# Fitting a helical minibinder to a winged helix-turn-helix protein

How can a small protein cover a patch of greasy side chains without stranding the charged ones scattered among them? Burying nonpolar surface is favorable, but a charge stripped of water needs a new partner. That is the problem posed by this largely helical site on a winged helix-turn-helix transcriptional regulator from a Candidatus Woesearchaeota archaeon.

The target sequence is: MIHEIFTKKNIEILMFLSKESVHIRDIADILHISPGKVHSAVQLFKKYKLVTERKKKNLKIIELNNNSLLWKKIKQLLEMEVKK

The 81-residue binder starts as: DEAIEKIFEKLARFFVDPSPKGTDNIFFLIELLKEDGLSRKEIRKFIKRLLRLAAQFKELKRRIDRLLRRYRRRREEEEDG

Backbone model:
């Protein structure tokens, strides 16, 4: 379950959300990820409280929870330099 | 469980910061994986995936920075229009 977060596409979505809160459709368009995969990723992130949703004019805006301990650990792990 | 610890030791050798802080991050993640009920085989596969992602991190960051700039320009045009 939690290991499913660590795909290239899922990490790209999280990295983008760390900088901008956006509609699901914007995520799909900008990152070139199918809307179905983006929806699945968002549901997974909500399960682990990595993101929150709010509604604006019938669209869901996705916000990354920057206070999430899990997000902080994910970021720290990915920022570590891997030799060889 | 001993196999998992040996895999963790190998991961620490590959990271630039083998300090207790970097080590604690890996242990924290491994403990979360055990709570989800992953097998030793699944955990090894996950750690291998994690290493590949960390090796690609600079490339991913550059790509996201480019896409972020594109998104922000598009958003600004919509606000000006």
């Amino acid at each position: 379950m939690i290991h499913e977060i660590f795909t290239k596409k899922n990490i790209e979505i999280l990295m983008f959300l760390s900088k901008e809160s956006v509609h699901i459709r914007d995520i799909a368009d900008i990152l070139h990820i199918s809307p179905g995969k983006v929806h699945s990723a968002v549901q997974l992130f909500k399960k682990y409280k990595l993101v929150t949703e709010r509604k604006k004019k019938n669209l869901k805006i996705i916000e990354l929870n920057n206070n999430s301990l899990l997000w902080k650990k994910i970021k720290q792990l990915l920022e570590m330099e891997v030799k060889k | 469980d001993e196999a998992i610890e040996k895999i963790f030791e190998k991961l620490a050798r590959f990271f630039v910061d083998p300090s207790p802080k970097g080590t604690d991050n890996i242990f924290f993640l491994i403990e979360l994986l055990k709570e989800d009920g992953l097998s030793r085989k699944e955990i090894r596969k996950f750690i291998k995936r994690l290493l590949r992602l960390a090796a690609q991190f600079k490339e991913l960051k550059r790509r996201i920075d480019r896409l972020l700039r594109r998104y922000r320009r598009r958003r600004e045009e919509e606000e000006d229009g």

Every structure here, and every gain, loss or lack of effect, is estimated by computation rather than measured. Each step changes binder residues in the parent sequence, meaning the best design so far, and is compared with that parent.

## Around target Met15 and Phe16

Binder Lys61, in helix 3, rests against target Met15. What follows from changing Lys61 to Gln? The change is expected to enhance affinity and is kept. Gln61 still touches Met15, while binder Leu53 gains target Thr7 and binder Arg49 loses target Phe6. These contacts offer no clear explanation.

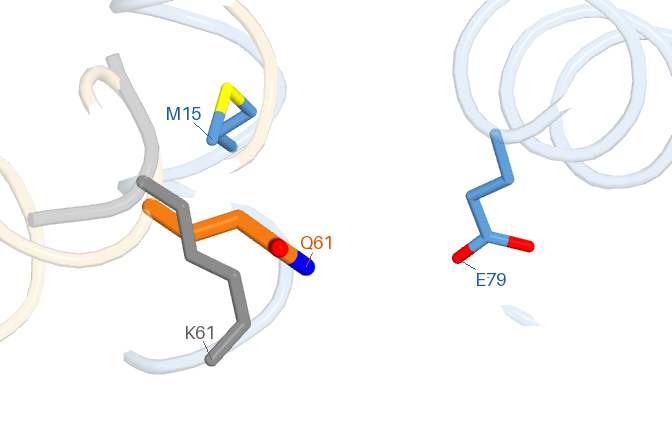
Lys61 to Gln beside target Met15 and Glu79, with the old side chain gray, the new one orange and target residues blue. The close-ups each come from a single predicted structure, whose polar contacts are dashed; the text goes by what most predictions agree on, which may be fewer bonds.

Leu29, in helix 2, touches target Leu77. In helix 3, Phe57 meets target Met15, Leu78 and Glu79, and Leu67 grazes target Phe16, Ile30 and Leu31. What about Leu29 to Phe, Phe57 to Arg and Leu67 to Trp? This design is more likely to bind, by the model, and becomes the parent sequence. Phe29 reaches target Phe6, Leu70, Lys73 and Ile74, while Arg57 keeps Leu78 and hydrogen-bonds to the target's Met80 backbone. Trp67 covers target Glu12, Phe16, Ile30 and Leu31 and bonds to the Ile30 backbone. The larger rings may fill spare room, though no single change can be credited.

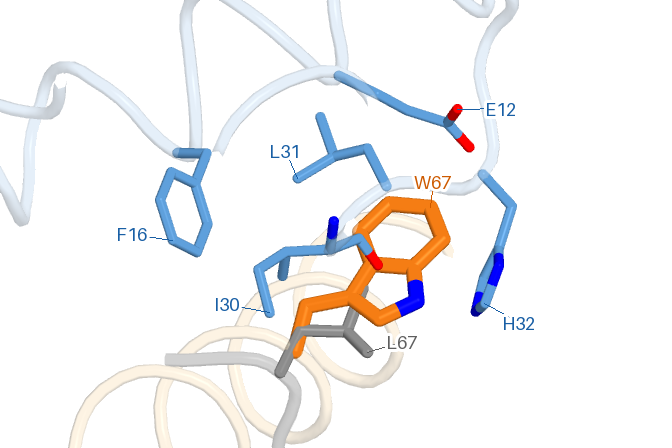
Leu67 to Trp among target Glu12, Phe16, Ile30, Leu31 and His32.

## The target's C-terminal end and the helix 3 face

Loop residue Asp17 pairs backbones with target Lys83, Asn25 in helix 2 bonds to the target's Lys73 backbone and touches its Gln76, and Asp80 has no steady partner. How do Asp17 to Ile, Asn25 to Val and Asp80 to Asn fare? They are expected to reduce affinity and are dropped. Ile17 only brushes target Met80 and Glu81, and Val25 meets target Gln76 and Leu77. Valine's side chain cannot hydrogen-bond, which may contribute.

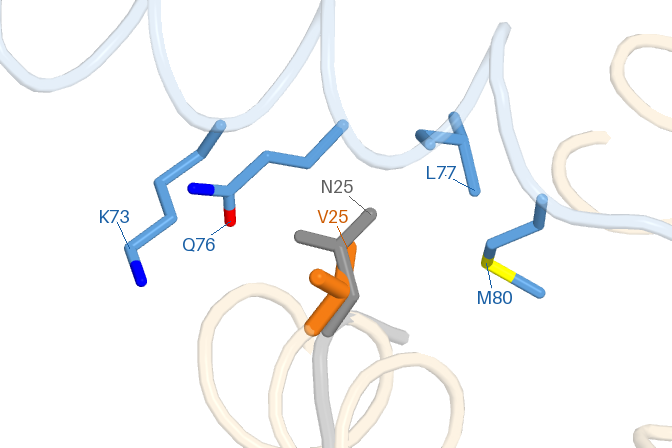
Asn25 to Val near target Lys73, Gln76, Leu77 and Met80.

Along helix 3, Arg49 touches target Phe6, Gln56 skims target Lys8, and Ile64 sits against target Glu12, Met15 and Phe16. What comes of Arg49 to Trp, Gln56 to Glu and Ile64 to Leu? A far weaker binder is expected, so the parent stands. Trp49 adds target Thr7 and Ile11, Glu56 forms a salt bridge with Lys8, and Leu64 trades Glu12 for target Lys19. These plausible-looking contacts do not explain the loss.

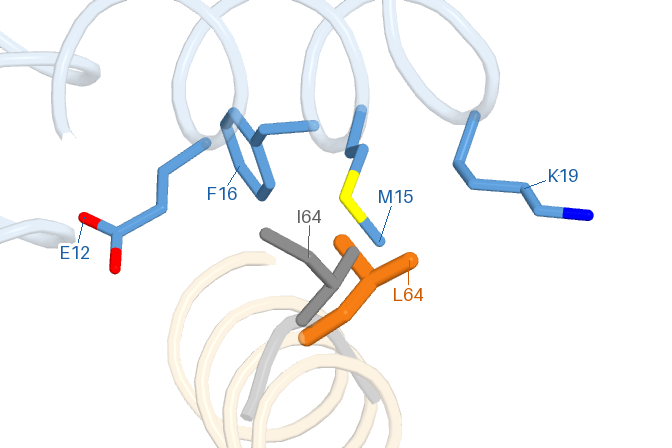
Ile64 to Leu beside target Glu12, Met15, Phe16 and Lys19.

What if Asn25 to Trp is the only change, at the position next to target Lys73 and Gln76? Binding is less likely, by the model, and Asn25 stays. The ring spreads over target Lys73, Gln76, Leu77 and Met80, but the hydrogen bond disappears. Valine lost it too, suggesting that this bond is worth more than extra nonpolar contact.

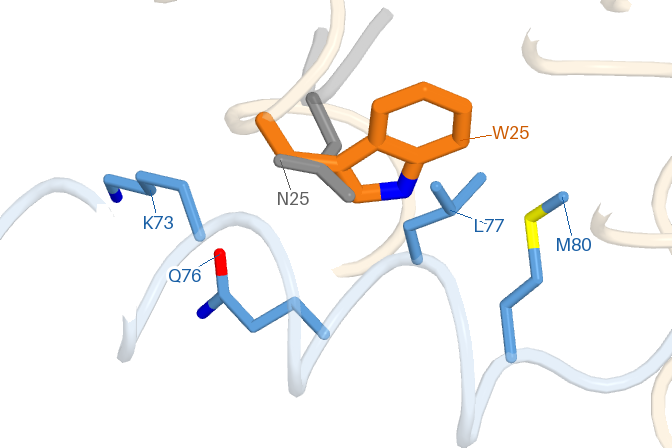
Asn25 to Trp with target Lys73, Gln76, Leu77 and Met80.

Does Asp80 to Asn matter alone, at the end of helix 3 and without a lasting target contact? Predicted affinity is about the same, and the parent is retained. Asn80 finds no partner either, which points to positions 17 and 25 in the earlier triple change.

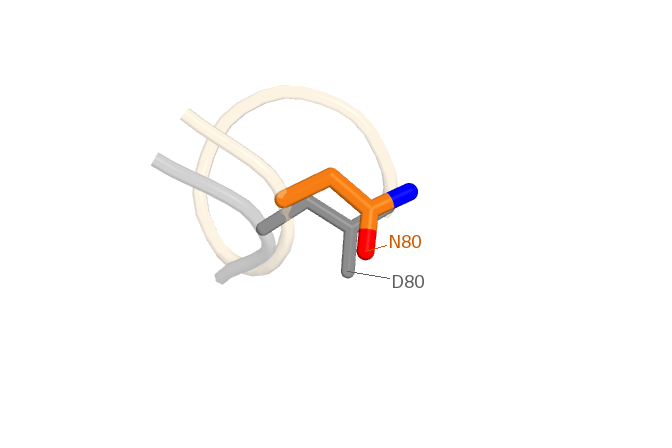
Asp80 to Asn, with no target residue close enough to draw.

Asp17 pairs with target Lys83, and Gly22 in helix 2 just reaches target Met80. What do Asp17 to Ile and Gly22 to Ile do? The pair is expected to reduce affinity and is discarded. Ile22 leans on Met80, but Ile17 merely grazes target Glu81, and binder Pro18 and Ser19 lose their hold on target Met80 and Glu81, respectively. The branched side chains may disturb the loop's shape.

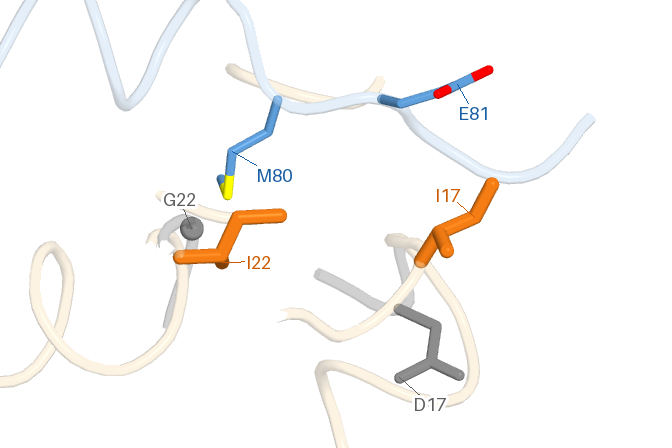
Asp17 to Ile and Gly22 to Ile near target Met80 and Glu81, with the old binder laid onto the new pose.

## The patches around target Phe6 and Ile30

Leu33 in helix 2 contacts target Ile2 and His3, while Tyr71 in helix 3 lies among target Phe16, Glu20, Val22, Asp26 and Ile30. What happens with Leu33 to His and Tyr71 to Thr? The design is far less likely to bind, by the model, and is set aside. No reliable bound arrangement emerges, so its contacts are unknown. A more polar residue at 33, a much smaller one at 71, or both may undo important packing.

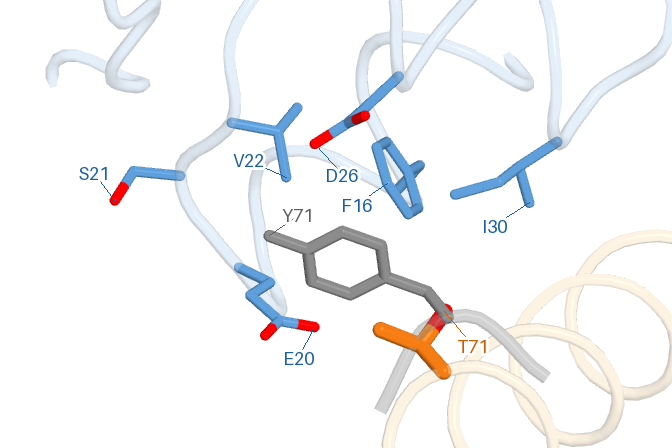
Tyr71 to Thr with target Phe16, Glu20, Val22, Asp26 and Ile30.

Ile26 in helix 2 touches target Leu77 and Met80, Arg49 meets target Phe6, and Arg74 in helix 3 forms a salt bridge with target Asp29. How about Ile26 to Leu, Arg49 to Leu and Arg74 to Trp? Expected affinity falls sharply, and none is kept. Both leucines make only glancing contact, and Trp74 lies against target Asp29 and Ile30 with no charge to offer. Looser packing and the lost salt bridge could each contribute.

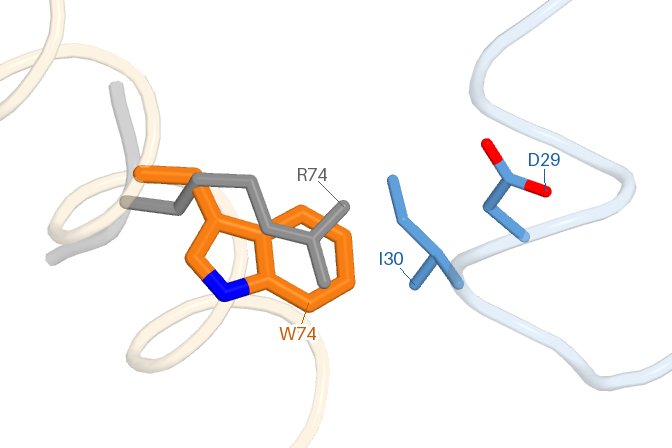
Arg74 to Trp beside target Asp29 and Ile30.

In helix 3, Phe46 contacts target His3 and Phe6, and Leu68 contacts target Phe16, Lys19 and Glu20. What results from Phe46 to Ser and Leu68 to Val? This is expected to be a stronger binder and becomes the parent sequence. Ser46 retains Phe6, and Val68 retains Phe16 and Lys19. Backbone pairing also shifts: binder Phe14 replaces Asp17 at target Lys83, and binder Val16 bonds to target Glu81. Smaller side chains may let the surfaces settle together, but the contacts do not establish why.

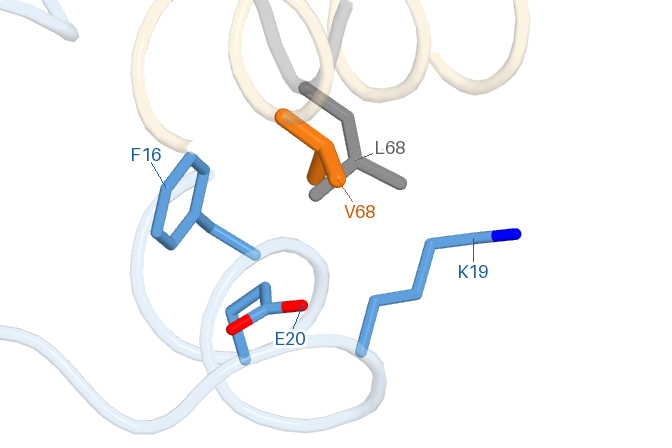
Leu68 to Val near target Phe16, Lys19 and Glu20.

## The middle of helix 3 and the periphery

Ala54 in helix 3 touches target Leu78, whereas Asp24 in helix 2 and the terminal Gly81 have no steady partners. What is the effect of Asp24 to Glu, Ala54 to Val and Gly81 to Gln? Binding is less likely, by the model, so the parent stays. Val54 adds target Met80 and Val82, and the binder loop shifts its backbone pairing along the target's tail, perhaps because of crowding.

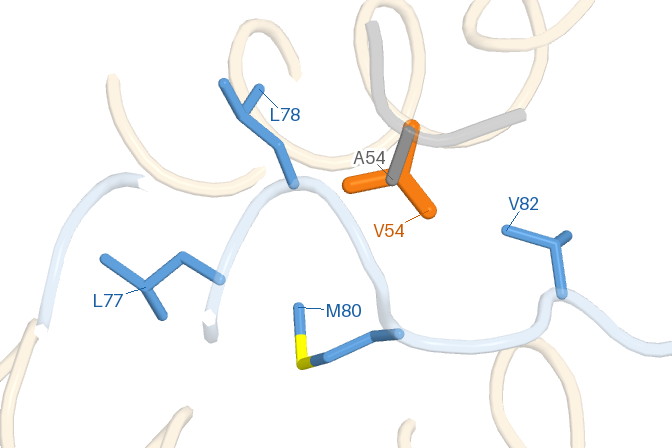
Ala54 to Val among target Leu77, Leu78, Met80 and Val82.

With Arg49 against target Phe6 and Ala54 against target Leu78, how do Arg49 to Val and Ala54 to Val combine? They are expected to give a weaker binder and are dropped. Val49 scarcely reaches Phe6, Val54 meets target Leu77 and Leu78, and binder Phe14 and Val16 lose their backbone bonds to the tail. Either lost reach at 49 or added bulk at 54 could be responsible.

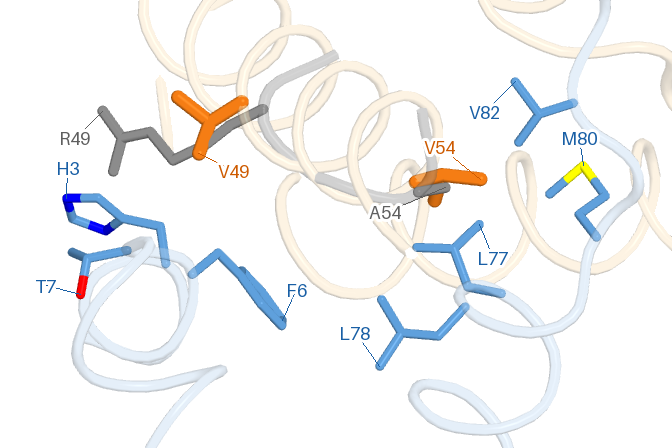
Ala54 to Val and Arg49 to Val with target Phe6, Leu77, Leu78 and their neighbors.

Asp80 still lacks a steady partner, so what does Asp80 to Asn do in this parent? The design is about as likely to bind, by the model, and is not adopted. Asn80 presumably lies too far from the target to matter.

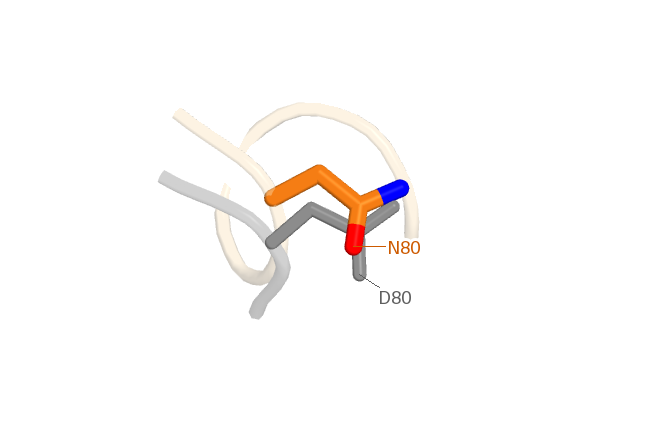
Asp80 to Asn, with no target residue in view.

Asp17 now has no lasting contact, while Leu60 in helix 3 meets target Lys8, Glu12 and Met15. What about Asp17 to Ile with Leu60 to Ile? Affinity is expected to drop, and the parent stands. Ile60 loses Glu12, Ile17 brushes target Met80, and the loop's pairing shifts. Isoleucine may fit poorly at 60, but every design with Ile17 has fared worse, so the loop is also suspect.

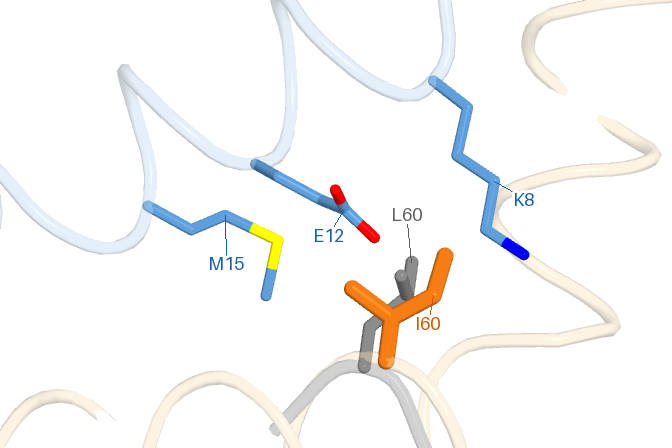
Leu60 to Ile beside target Lys8, Glu12 and Met15.

Asp36 in helix 2 touches target Ile2 and bonds to its backbone, and Ile64 contacts target Glu12, Met15 and Phe16. How do Asp36 to Glu and Ile64 to Val compare? Expected affinity is essentially unchanged, and neither is carried forward. Glu36 still touches Ile2 but bonds to target Tyr48, while Val64 keeps the same neighbors. One hydrogen bond may simply stand in for another.

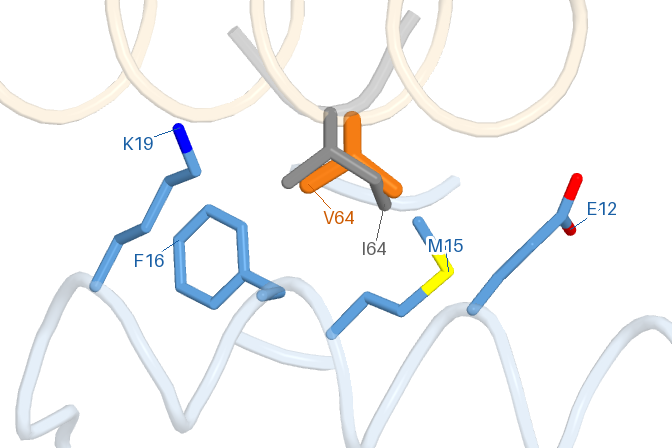
Ile64 to Val with target Glu12, Met15, Phe16 and Lys19.

What does Asp24 to Glu do by itself, at a position without steady target contact? A comparable binder is expected, and the parent remains. Glu24 keeps the charge and gains no partner, so it probably did not cause the earlier loss alongside Val54 and Gln81.

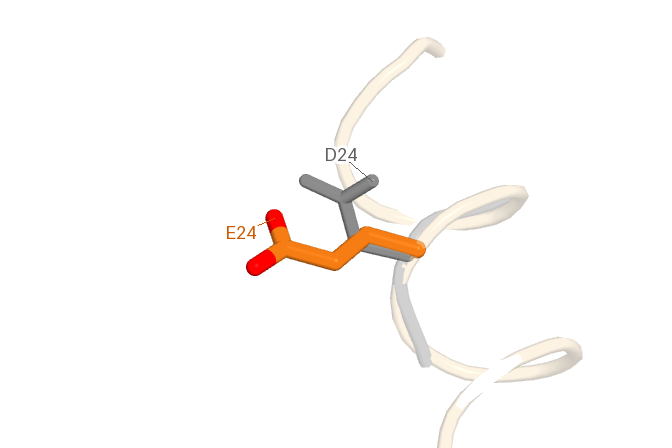
Asp24 to Glu, with no target residue near enough to show.

Ala54 touches target Leu78, while Glu76 in helix 3 and Gly81 have no steady contacts. What follows from Ala54 to Val, Glu76 to Leu and Gly81 to Gln? The set is expected to reduce affinity and is rejected. Leu76 and Gln81 gain no partners, Val54 again adds target Met80 and Val82, and binder Val16 and Asn25 lose hydrogen bonds to the target. Although never tested alone, Val54 appears only in losing designs, suggesting that space here is tight.

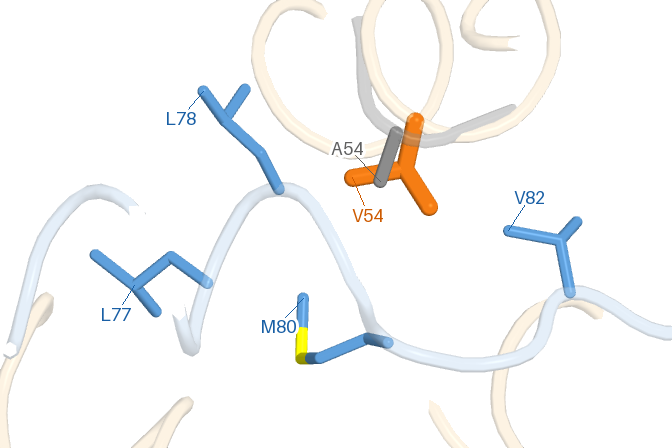
Ala54 to Val beside target Leu77, Leu78, Met80 and Val82.

## The whole interface

The best design carries Leu29 to Phe, Phe46 to Ser, Phe57 to Arg, Lys61 to Gln, Leu67 to Trp and Leu68 to Val. It is expected to be a far stronger binder than the start, and its interface is predicted with confidence.

Its sequence is: DEAIEKIFEKLARFFVDPSPKGTDNIFFFIELLKEDGLSRKEIRKSIKRLLRLAAQRKELQRRIDRWVRRYRRRREEEEDG

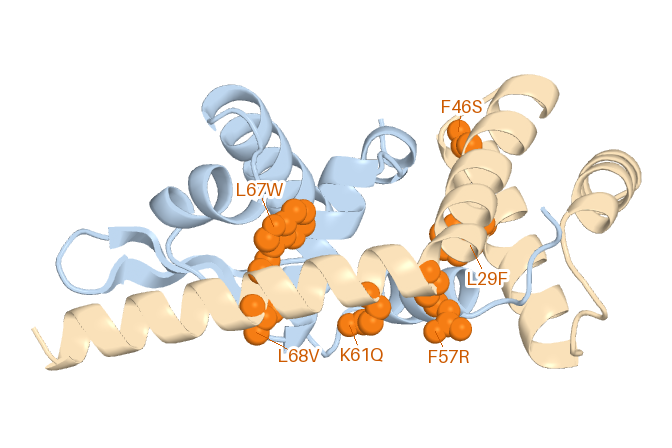
The final complex, with the target pale blue, the binder pale orange and side chains that differ from the start as orange spheres.

The predictions favor aromatic rings over the target's nonpolar patches: binder Phe29 by target Phe6 and Leu77, and binder Trp67 and Tyr71 by target Phe16 and Ile30. Binder Ile26, Leu33, Leu60 and either Ile or Val at 64 supply aliphatic packing, while small residues suit 46, 54 and 68. The favored polar residues include binder Gln61, binder Asn25 and Arg57 for bonds to the target backbone, and binder Arg74 opposite target Asp26 and Asp29.

They disfavor a nonpolar residue at 25 and, less certainly because the changes came in groups, Ile17, Val54, Leu64 and replacements for Leu33, Arg49, Tyr71 or Arg74 in the binder. Extra contact alone is a poor guide here, especially when it costs a hydrogen bond or a salt bridge.